# Designing a minibinder for a DUF1840 protein

The target is a DUF1840 domain-containing protein from Rhodoferax sp. PAMC 29310.

Target sequence: MLYKFKSRNTGDIIMLQTHAEHILEIIGRDIANGNASQGILVSDQIPAAVAALQAAITDEDSARAAAVAQALANHEPPPKFSELALRQRAQPLIEMLGRCQKTGDDVVWGV

The starting binder has 88 residues: MSEEEIKRLLRALARAGSVEELRRYLREFGFSDRDVEVEKSGGGFVLYFRDPSGKSMVMSTSEIKRALSSEDEEYYREQLEMFLAYLQ

The two are predicted to dock like this:
């Protein structure tokens, strides 16, 4: 139901299932059939996870900007995005991952 | 917070037209200004919840409006209600 990302000496990051699964898929986890409902990112895996999230954020920001520019060029109203931007959604988790990278701590969820 | 209080909060957040209204509603339901950062985004607002115990979550008023307006979003709405109850 709710995903709770935990690390040593930090508060939990709480996400709804659909949002957490999207982020975990970006990081490279298999989300089919609840397979990502629990897991661990060991500290050595954190740099790759952050890089994947930041690349996905850049891609989404660029795609959204392109859609707005195309609507304006066509003299149409800019599109309204129903989903929160990935940059905003992932911000608390990226901050946790950054701290854990510096301290050598792991991130766990579903436990 | 009771289930009915959570539903009232969700409806209030969905209706808010300004940061000041959001803050007023949040305070009425026990969330201090330090517990929630508010960002204006698009035609709505993004709420970054961080309670005194350090738990955090992000949601938008657009997501709340969608959850309240569609029977197809009943599962999503129930998850938002459970999240708000968890923050208490």
């Amino acid at each position: 139901m709710l995903y709770k990302f935990k690390s040593r000496n930090t508060g939990d990051i709480i996400m709804l299932q659909t949002h957490a699964e999207h982020i975990l898929e970006i990081i490279g986890r298999d989300i089919a059939n609840g397979n990502a409902s629990q897991g661990i990112l060991v500290s050595d895996q954190i740099p790759a996870a952050v890089a994947a999230l930041q690349a996905a954020i850049t891609d989404e920001d660029s795609a959204r900007a392109a859609a707005v520019a195309q609507a304006l060029a066509n003299h149409e109203p800019p599109p309204k995005f129903s989903e929160l931007a990935l940059r905003q959604r992932a911000q608390p988790l990226i901050e946790m991952l950054g701290r854990c990278q510096k301290t050598g701590d792991d991130v766990v969820w579903g436990v | 917070m009771s289930e009915e209080e959570i539903k009232r909060l969700l409806r209030a957040l969905a209706r808010a037209g300004s940061v000041e209204e959001l803050r007023r509603y949040l305070r009425e339901f026990g969330f201090s200004d330090r517990d929630v950062e508010v960002e204006k985004s698009g035609g709505g607002f993004v709420l970054y919840f961080r309670d005194p115990s350090g738990k955090s979550m992000v949601m938008s008023t657009s997501e709340i409006k969608r959850a309240l307006s569609s029977e197809d979003e009943e599962y999503y709405r129930e998850q938002l209600e459970m999240f708000l109850a968890y923050l208490q």

The site on the target spans strands bearing Leu2, Ile14 and Leu16, loop residues including Asp12 and Leu84, and a helix carrying Gln88, Arg89, Pro92 and Glu95. All structures here are predicted, and the binding outcomes are computed from them, not measured. Each trial makes substitutions in the best binder so far, called the baseline.

## Trial 1

Problem: What does Tyr86Leu do in the binder's fourth helix?

Solution: Predicted binding is about the same. Tyrosine lies against target Lys4 and Ile14, whereas leucine meets target Leu2, perhaps an even trade. The baseline stays.

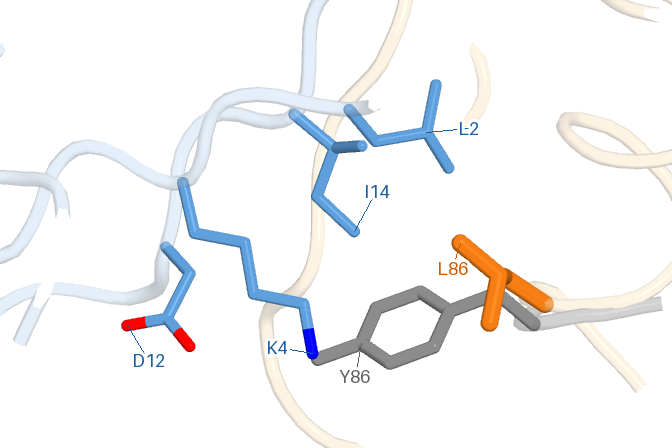
Tyr86Leu near target Leu2, Lys4 and Ile14, with the old side chain gray, the new one orange and target residues blue. In every panel, a dashed line is a polar contact in that particular model; some don't hold up in repeat predictions, and the text doesn't count them.

## Trial 2

Problem: How does Val58Ala/Glu63Tyr/Tyr76Thr/Tyr86Phe fare?

Solution: It is predicted to bind far worse, and no reliable pose emerges. In the baseline, Val58 rests against target Leu84 and Pro92, and Glu63 forms a salt bridge with target Arg89. Either loss could matter, but so could the tyrosine substitutions.

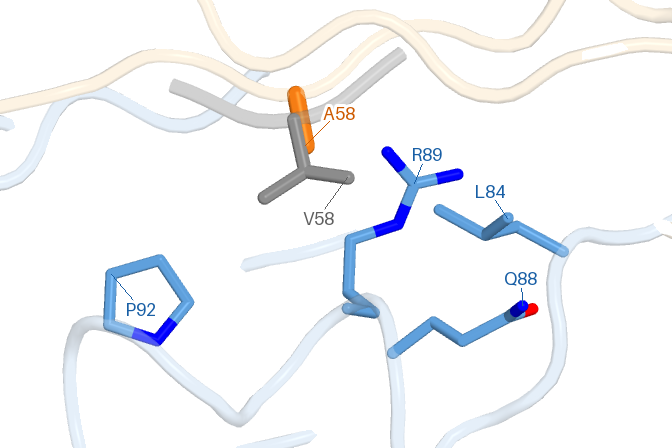
Val58Ala, laid onto the earlier pose, near target Leu84, Arg89 and Pro92.

## Trial 3

Problem: What follows from Val58Tyr alone, in the third strand?

Solution: Predicted binding is far worse, and the binder's placement becomes uncertain. Valine fits against target Leu84 and Pro92 while its backbone hydrogen-bonds to target Arg89. Such a close approach probably leaves no room for an aromatic ring.

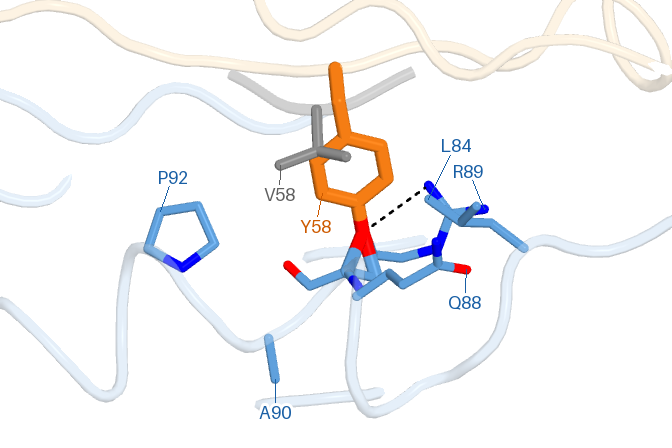
Val58Tyr near target Leu84, Arg89 and Pro92.

## Trial 4

Problem: What is the effect of Val46Thr, in the second strand?

Solution: The variant is predicted to bind worse. Threonine keeps valine's contact with target Leu84 and adds a hydrogen bond to target Gln88. The two side chains are similarly shaped, so that bond may not repay the cost of taking a hydroxyl out of water.

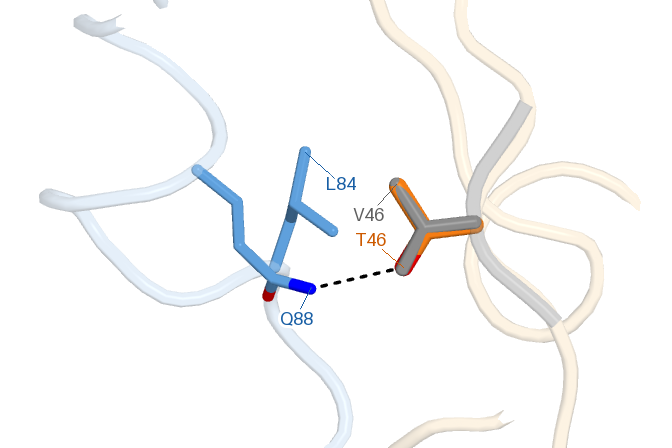
Val46Thr beside target Leu84 and Gln88.

## Trial 5

Problem: What happens with Ser56Arg, in the third strand?

Solution: This design is predicted to bind far better and becomes the baseline. Arginine retains serine's backbone hydrogen bonds to target Asp12 and Ile14, lies against target Pro92 and forms a salt bridge with target Glu95. Its long stem and positive tip seem to suit a proline with an acid nearby.

The pose also shifts. Binder Tyr48 gains a hydrogen bond to target Gln91 and binder Met82 reaches target Leu16, while binder Met57, Tyr75 and Tyr76 give up contacts.

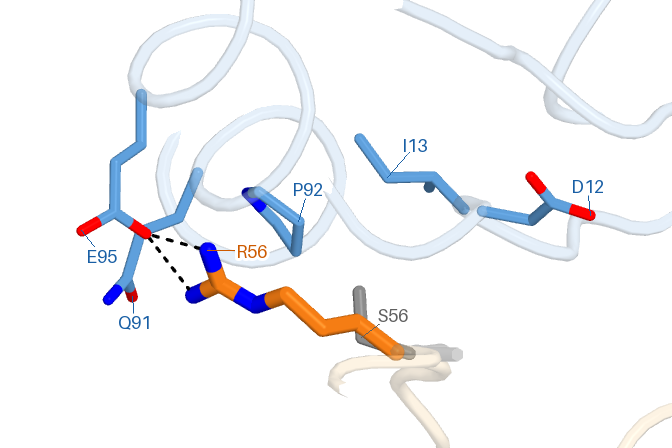
Ser56Arg near target Asp12, Pro92 and Glu95.

## Trial 6

Problem: With Arg56 in place, what does Val46Phe do?

Solution: Modelled binding is far worse, with no dependable pose. Valine now nestles against target Leu84 and Gln88. Phenylalanine is also hydrophobic, so its bulk is the likely difficulty.

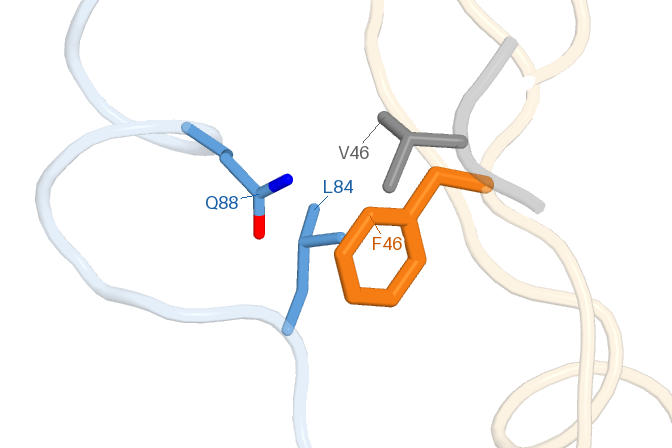
Val46Phe beside target Leu84 and Gln88.

## Trial 7

Problem: How does Val46Gln/Tyr48Phe/Glu78Arg/Glu81Gln compare with the baseline?

Solution: It is predicted to bind far worse and cannot be placed with confidence. Glutamine replaces the nonpolar valine beside target Leu84, and phenylalanine lacks tyrosine's hydroxyl for bonding to target Gln91. Both are plausible causes, as are the charge changes in the fourth helix.

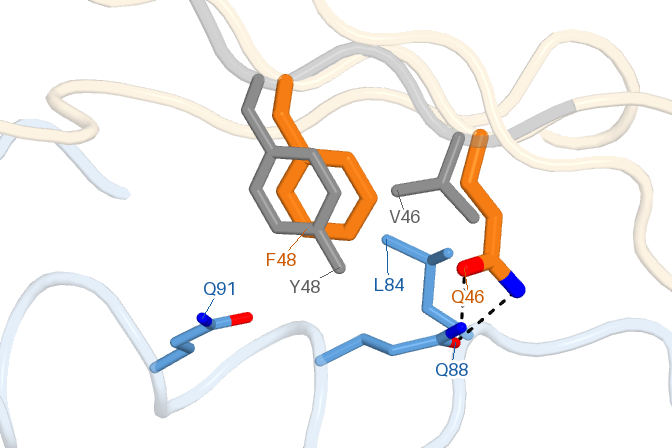
Val46Gln/Tyr48Phe near target Leu84, Gln88 and Gln91.

## Trial 8

Problem: What comes of Tyr48Leu, in the second strand?

Solution: Far worse binding is predicted, and the pose is unresolved. Tyrosine lies along target Gln88 and Gln91, hydrogen-bonding to the latter. Leucine offers neither a flat ring nor a polar tip, which these glutamines may favor.

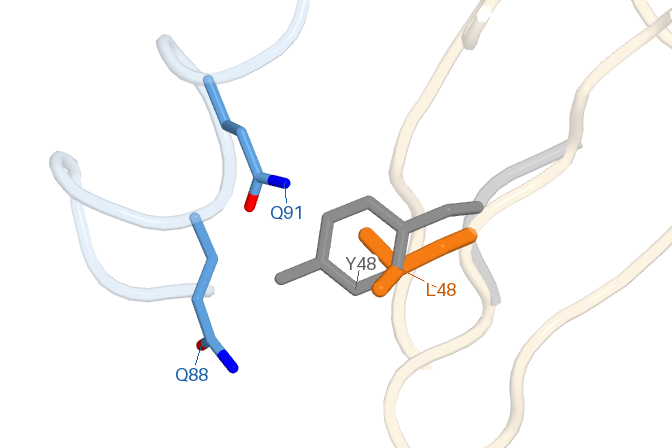
Tyr48Leu beside target Gln88 and Gln91.

## Trial 9

Problem: What does Val46Pro/Arg50His/Arg56Trp/Ala85Phe do?

Solution: The variant is predicted to bind far worse. Tryptophan keeps the backbone bonds and touches target Ile13 and Pro92, but both arginine salt bridges to target Glu95 vanish and the pose moves. Proline may also distort the second strand, so the cause cannot be isolated.

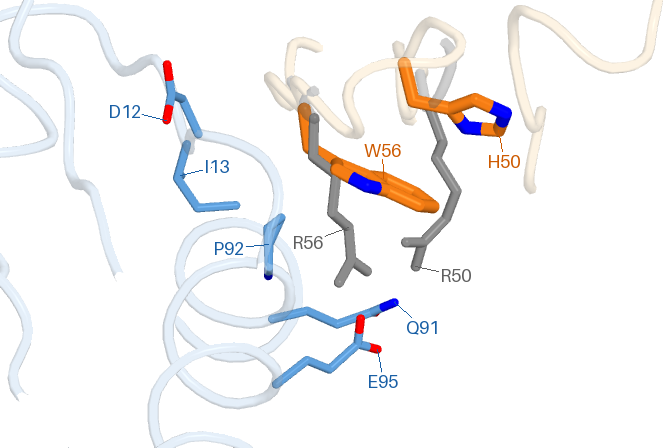
Arg50His/Arg56Trp near target Ile13, Pro92 and Glu95.

## Trial 10

Problem: How does the binder respond to Glu63Trp, in its third helix?

Solution: It is predicted to bind far worse, and no convincing pose appears. Glutamate sits near the like-charged target Glu83 but pairs with target Arg89. Losing that salt bridge, or adding a large ring, apparently outweighs any relief from repulsion.

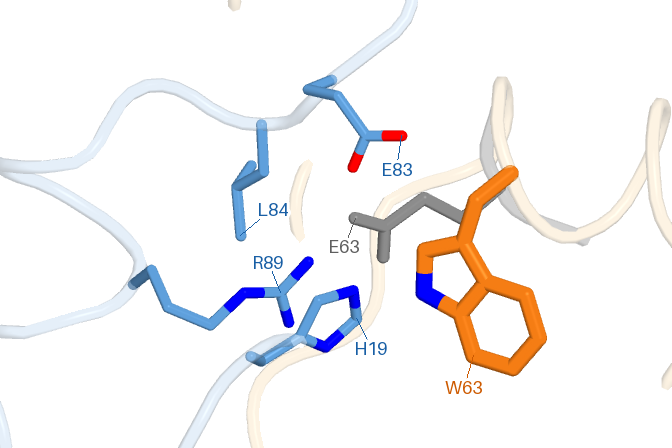
Glu63Trp, laid onto the earlier pose, near target Glu83, Leu84 and Arg89.

## Trial 11

Problem: What results from Arg50Gln/Met57Glu/Glu78Asp/Tyr86Phe?

Solution: Computed binding is far worse. Binder positions 50, 78 and 86 lose hold of target Glu95, Leu16 and Ile14, respectively. The pose shifts, and even the binder's unchanged Arg56 parts from target Pro92 and Glu95. A more negative binder may suit this acidic spot poorly.

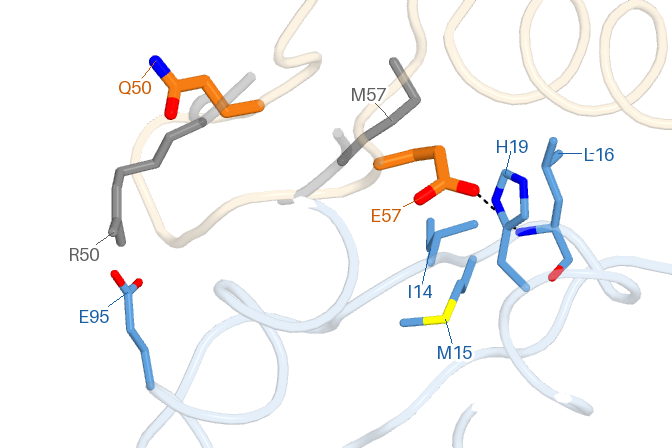
Arg50Gln/Met57Glu with target Ile14, Leu16 and Glu95.

## Trial 12

Problem: How does Tyr48Glu/Gly54Asn/Tyr75Phe/Glu78Met fare?

Solution: It is predicted to bind far worse. Asparagine meets target Gly11, but position 48 loses target Gln88 and Gln91, and positions 75 and 78 only graze target Leu16. Trial 8 suggests that removing Tyr48 contributes.

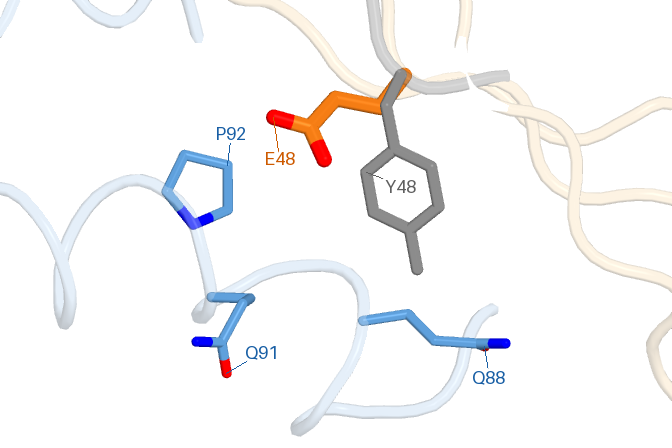
Tyr48Glu near target Gln88, Gln91 and Pro92.

## Trial 13

Problem: What is the effect of Arg23Leu/Ile64Val/Tyr76Arg/Leu87Glu?

Solution: Predicted binding is essentially unchanged, and the baseline stays. None of these helical positions touches the target consistently before or after, which probably explains the tolerance.

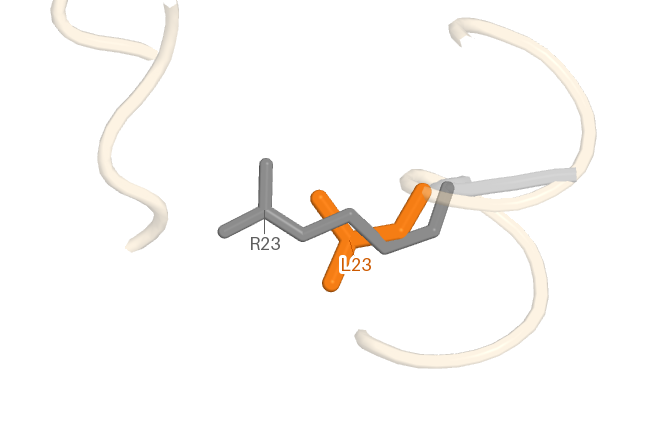
Arg23Leu, with no target residue close enough to draw.

## Trial 14

Problem: What does Tyr86Ile do in the fourth helix?

Solution: The variant is predicted to bind about equally well and is not kept. Tyrosine leans on target Ile14, which isoleucine only brushes, while contacts elsewhere come and go. As in trial 1, this ring seems dispensable.

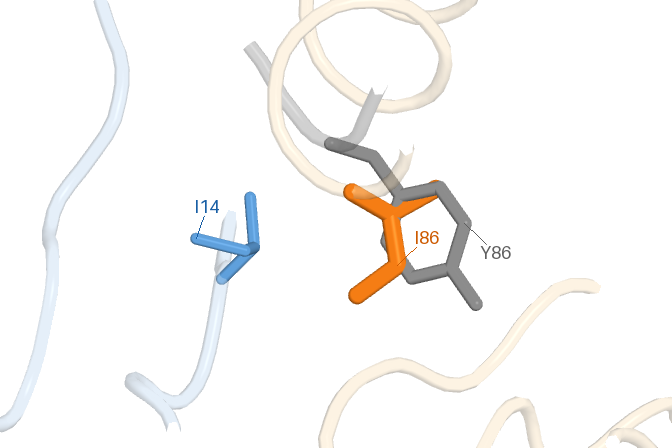
Tyr86Ile beside target Ile14.

## Trial 15

Problem: What follows from Asp35Gln/Gly42Asp/Ser70Pro/Gln79Met?

Solution: This design is predicted to bind better, and all four substitutions enter the baseline. Asp42, in a binder loop, newly skims target Pro79 and Phe81, while the other three make no lasting contact. Binder Glu81 settles against target Leu2, and binder Ser41 loses its hydrogen bond to target Gln88. These contacts do not clearly explain the gain.

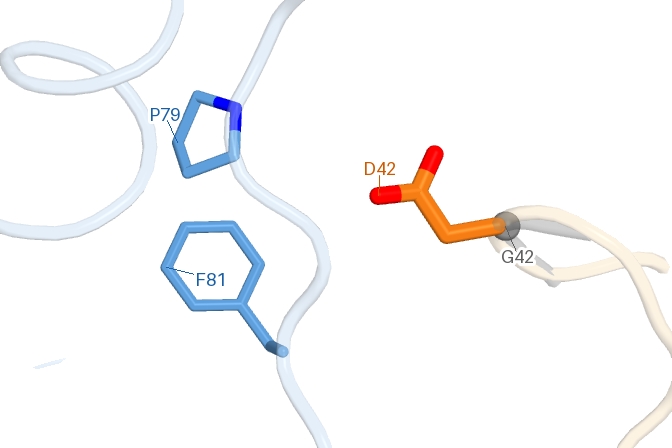
Gly42Asp near target Pro79 and Phe81.

## Trial 16

Problem: How does Val46Ala/Pro52Glu/Glu71Asp/Glu73Pro compare?

Solution: Expected binding is about the same, so the baseline stands. Alanine retains only a light touch on valine's partners, target Leu84 and Gln88, and the other three positions remain off the interface. Binder Val58 regains its backbone bond to target Arg89. Shrinking position 46 seems tolerable, at least in this combination.

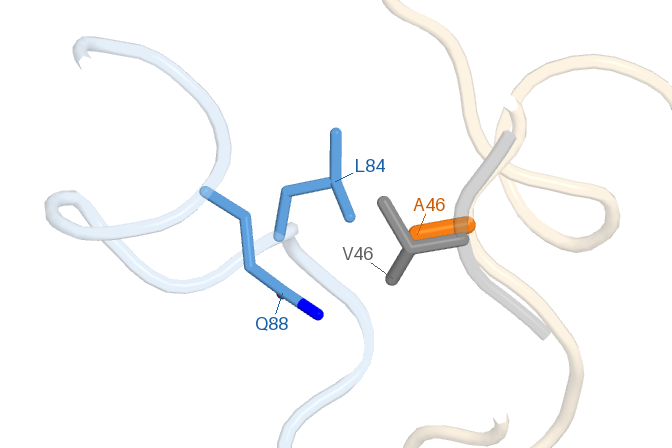
Val46Ala beside target Leu84 and Gln88.

## Trial 17

Problem: What happens with Gly54Gln, in the third strand?

Solution: It is predicted to bind worse. Glycine scarcely meets target Gly11 and Asp12, whereas glutamine hydrogen-bonds to the backbone of target Gly11. The contacts do not account for the loss, though glycine may permit a backbone shape that glutamine strains.

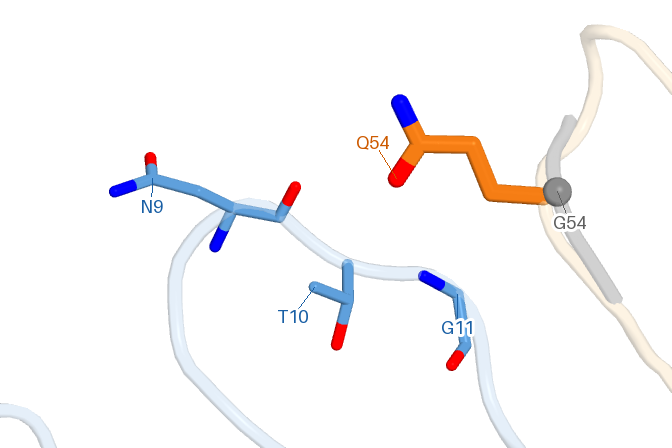
Gly54Gln near target Asn9, Thr10 and Gly11.

## What this target wants

The best design comes from trial 15, carries Asp35Gln/Gly42Asp/Ser56Arg/Ser70Pro/Gln79Met and is predicted to bind far better than the start.

Final sequence: MSEEEIKRLLRALARAGSVEELRRYLREFGFSDRQVEVEKSDGGFVLYFRDPSGKRMVMSTSEIKRALSPEDEEYYREMLEMFLAYLQ

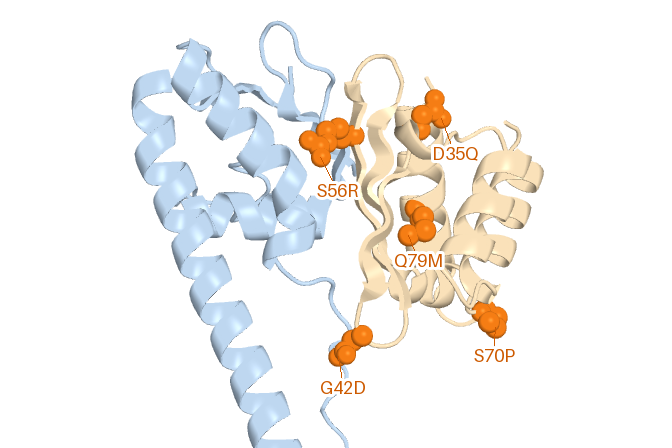
The final complex, with the target pale blue, the binder pale orange and side chains that differ from the start as orange spheres.

The predictions favor a binder strand that pairs with the backbone of target Asp12 and Ile14, with arginine at binder position 56 reaching across target Pro92 to Glu95. Charges are also matched by binder Arg50 with target Glu95, binder Glu63 with target Arg89, and the untested binder Glu39 with target Arg87.

They also favor tyrosine at binder position 48 for target Gln88 and Gln91, a small nonpolar side chain at 46, valine at 58 and glycine at 54. The binder's fourth helix covers the hydrophobic target Leu2, Ile14 and Leu16 using Tyr75, Glu78, Glu81, Met82 and Ala85, while its position 86 tolerates change.

The predictions argue against aromatic bulk at binder positions 46, 58 and 63, polarity at 46, and replacing Tyr48. An added hydrogen bond alone does not ensure better predicted binding.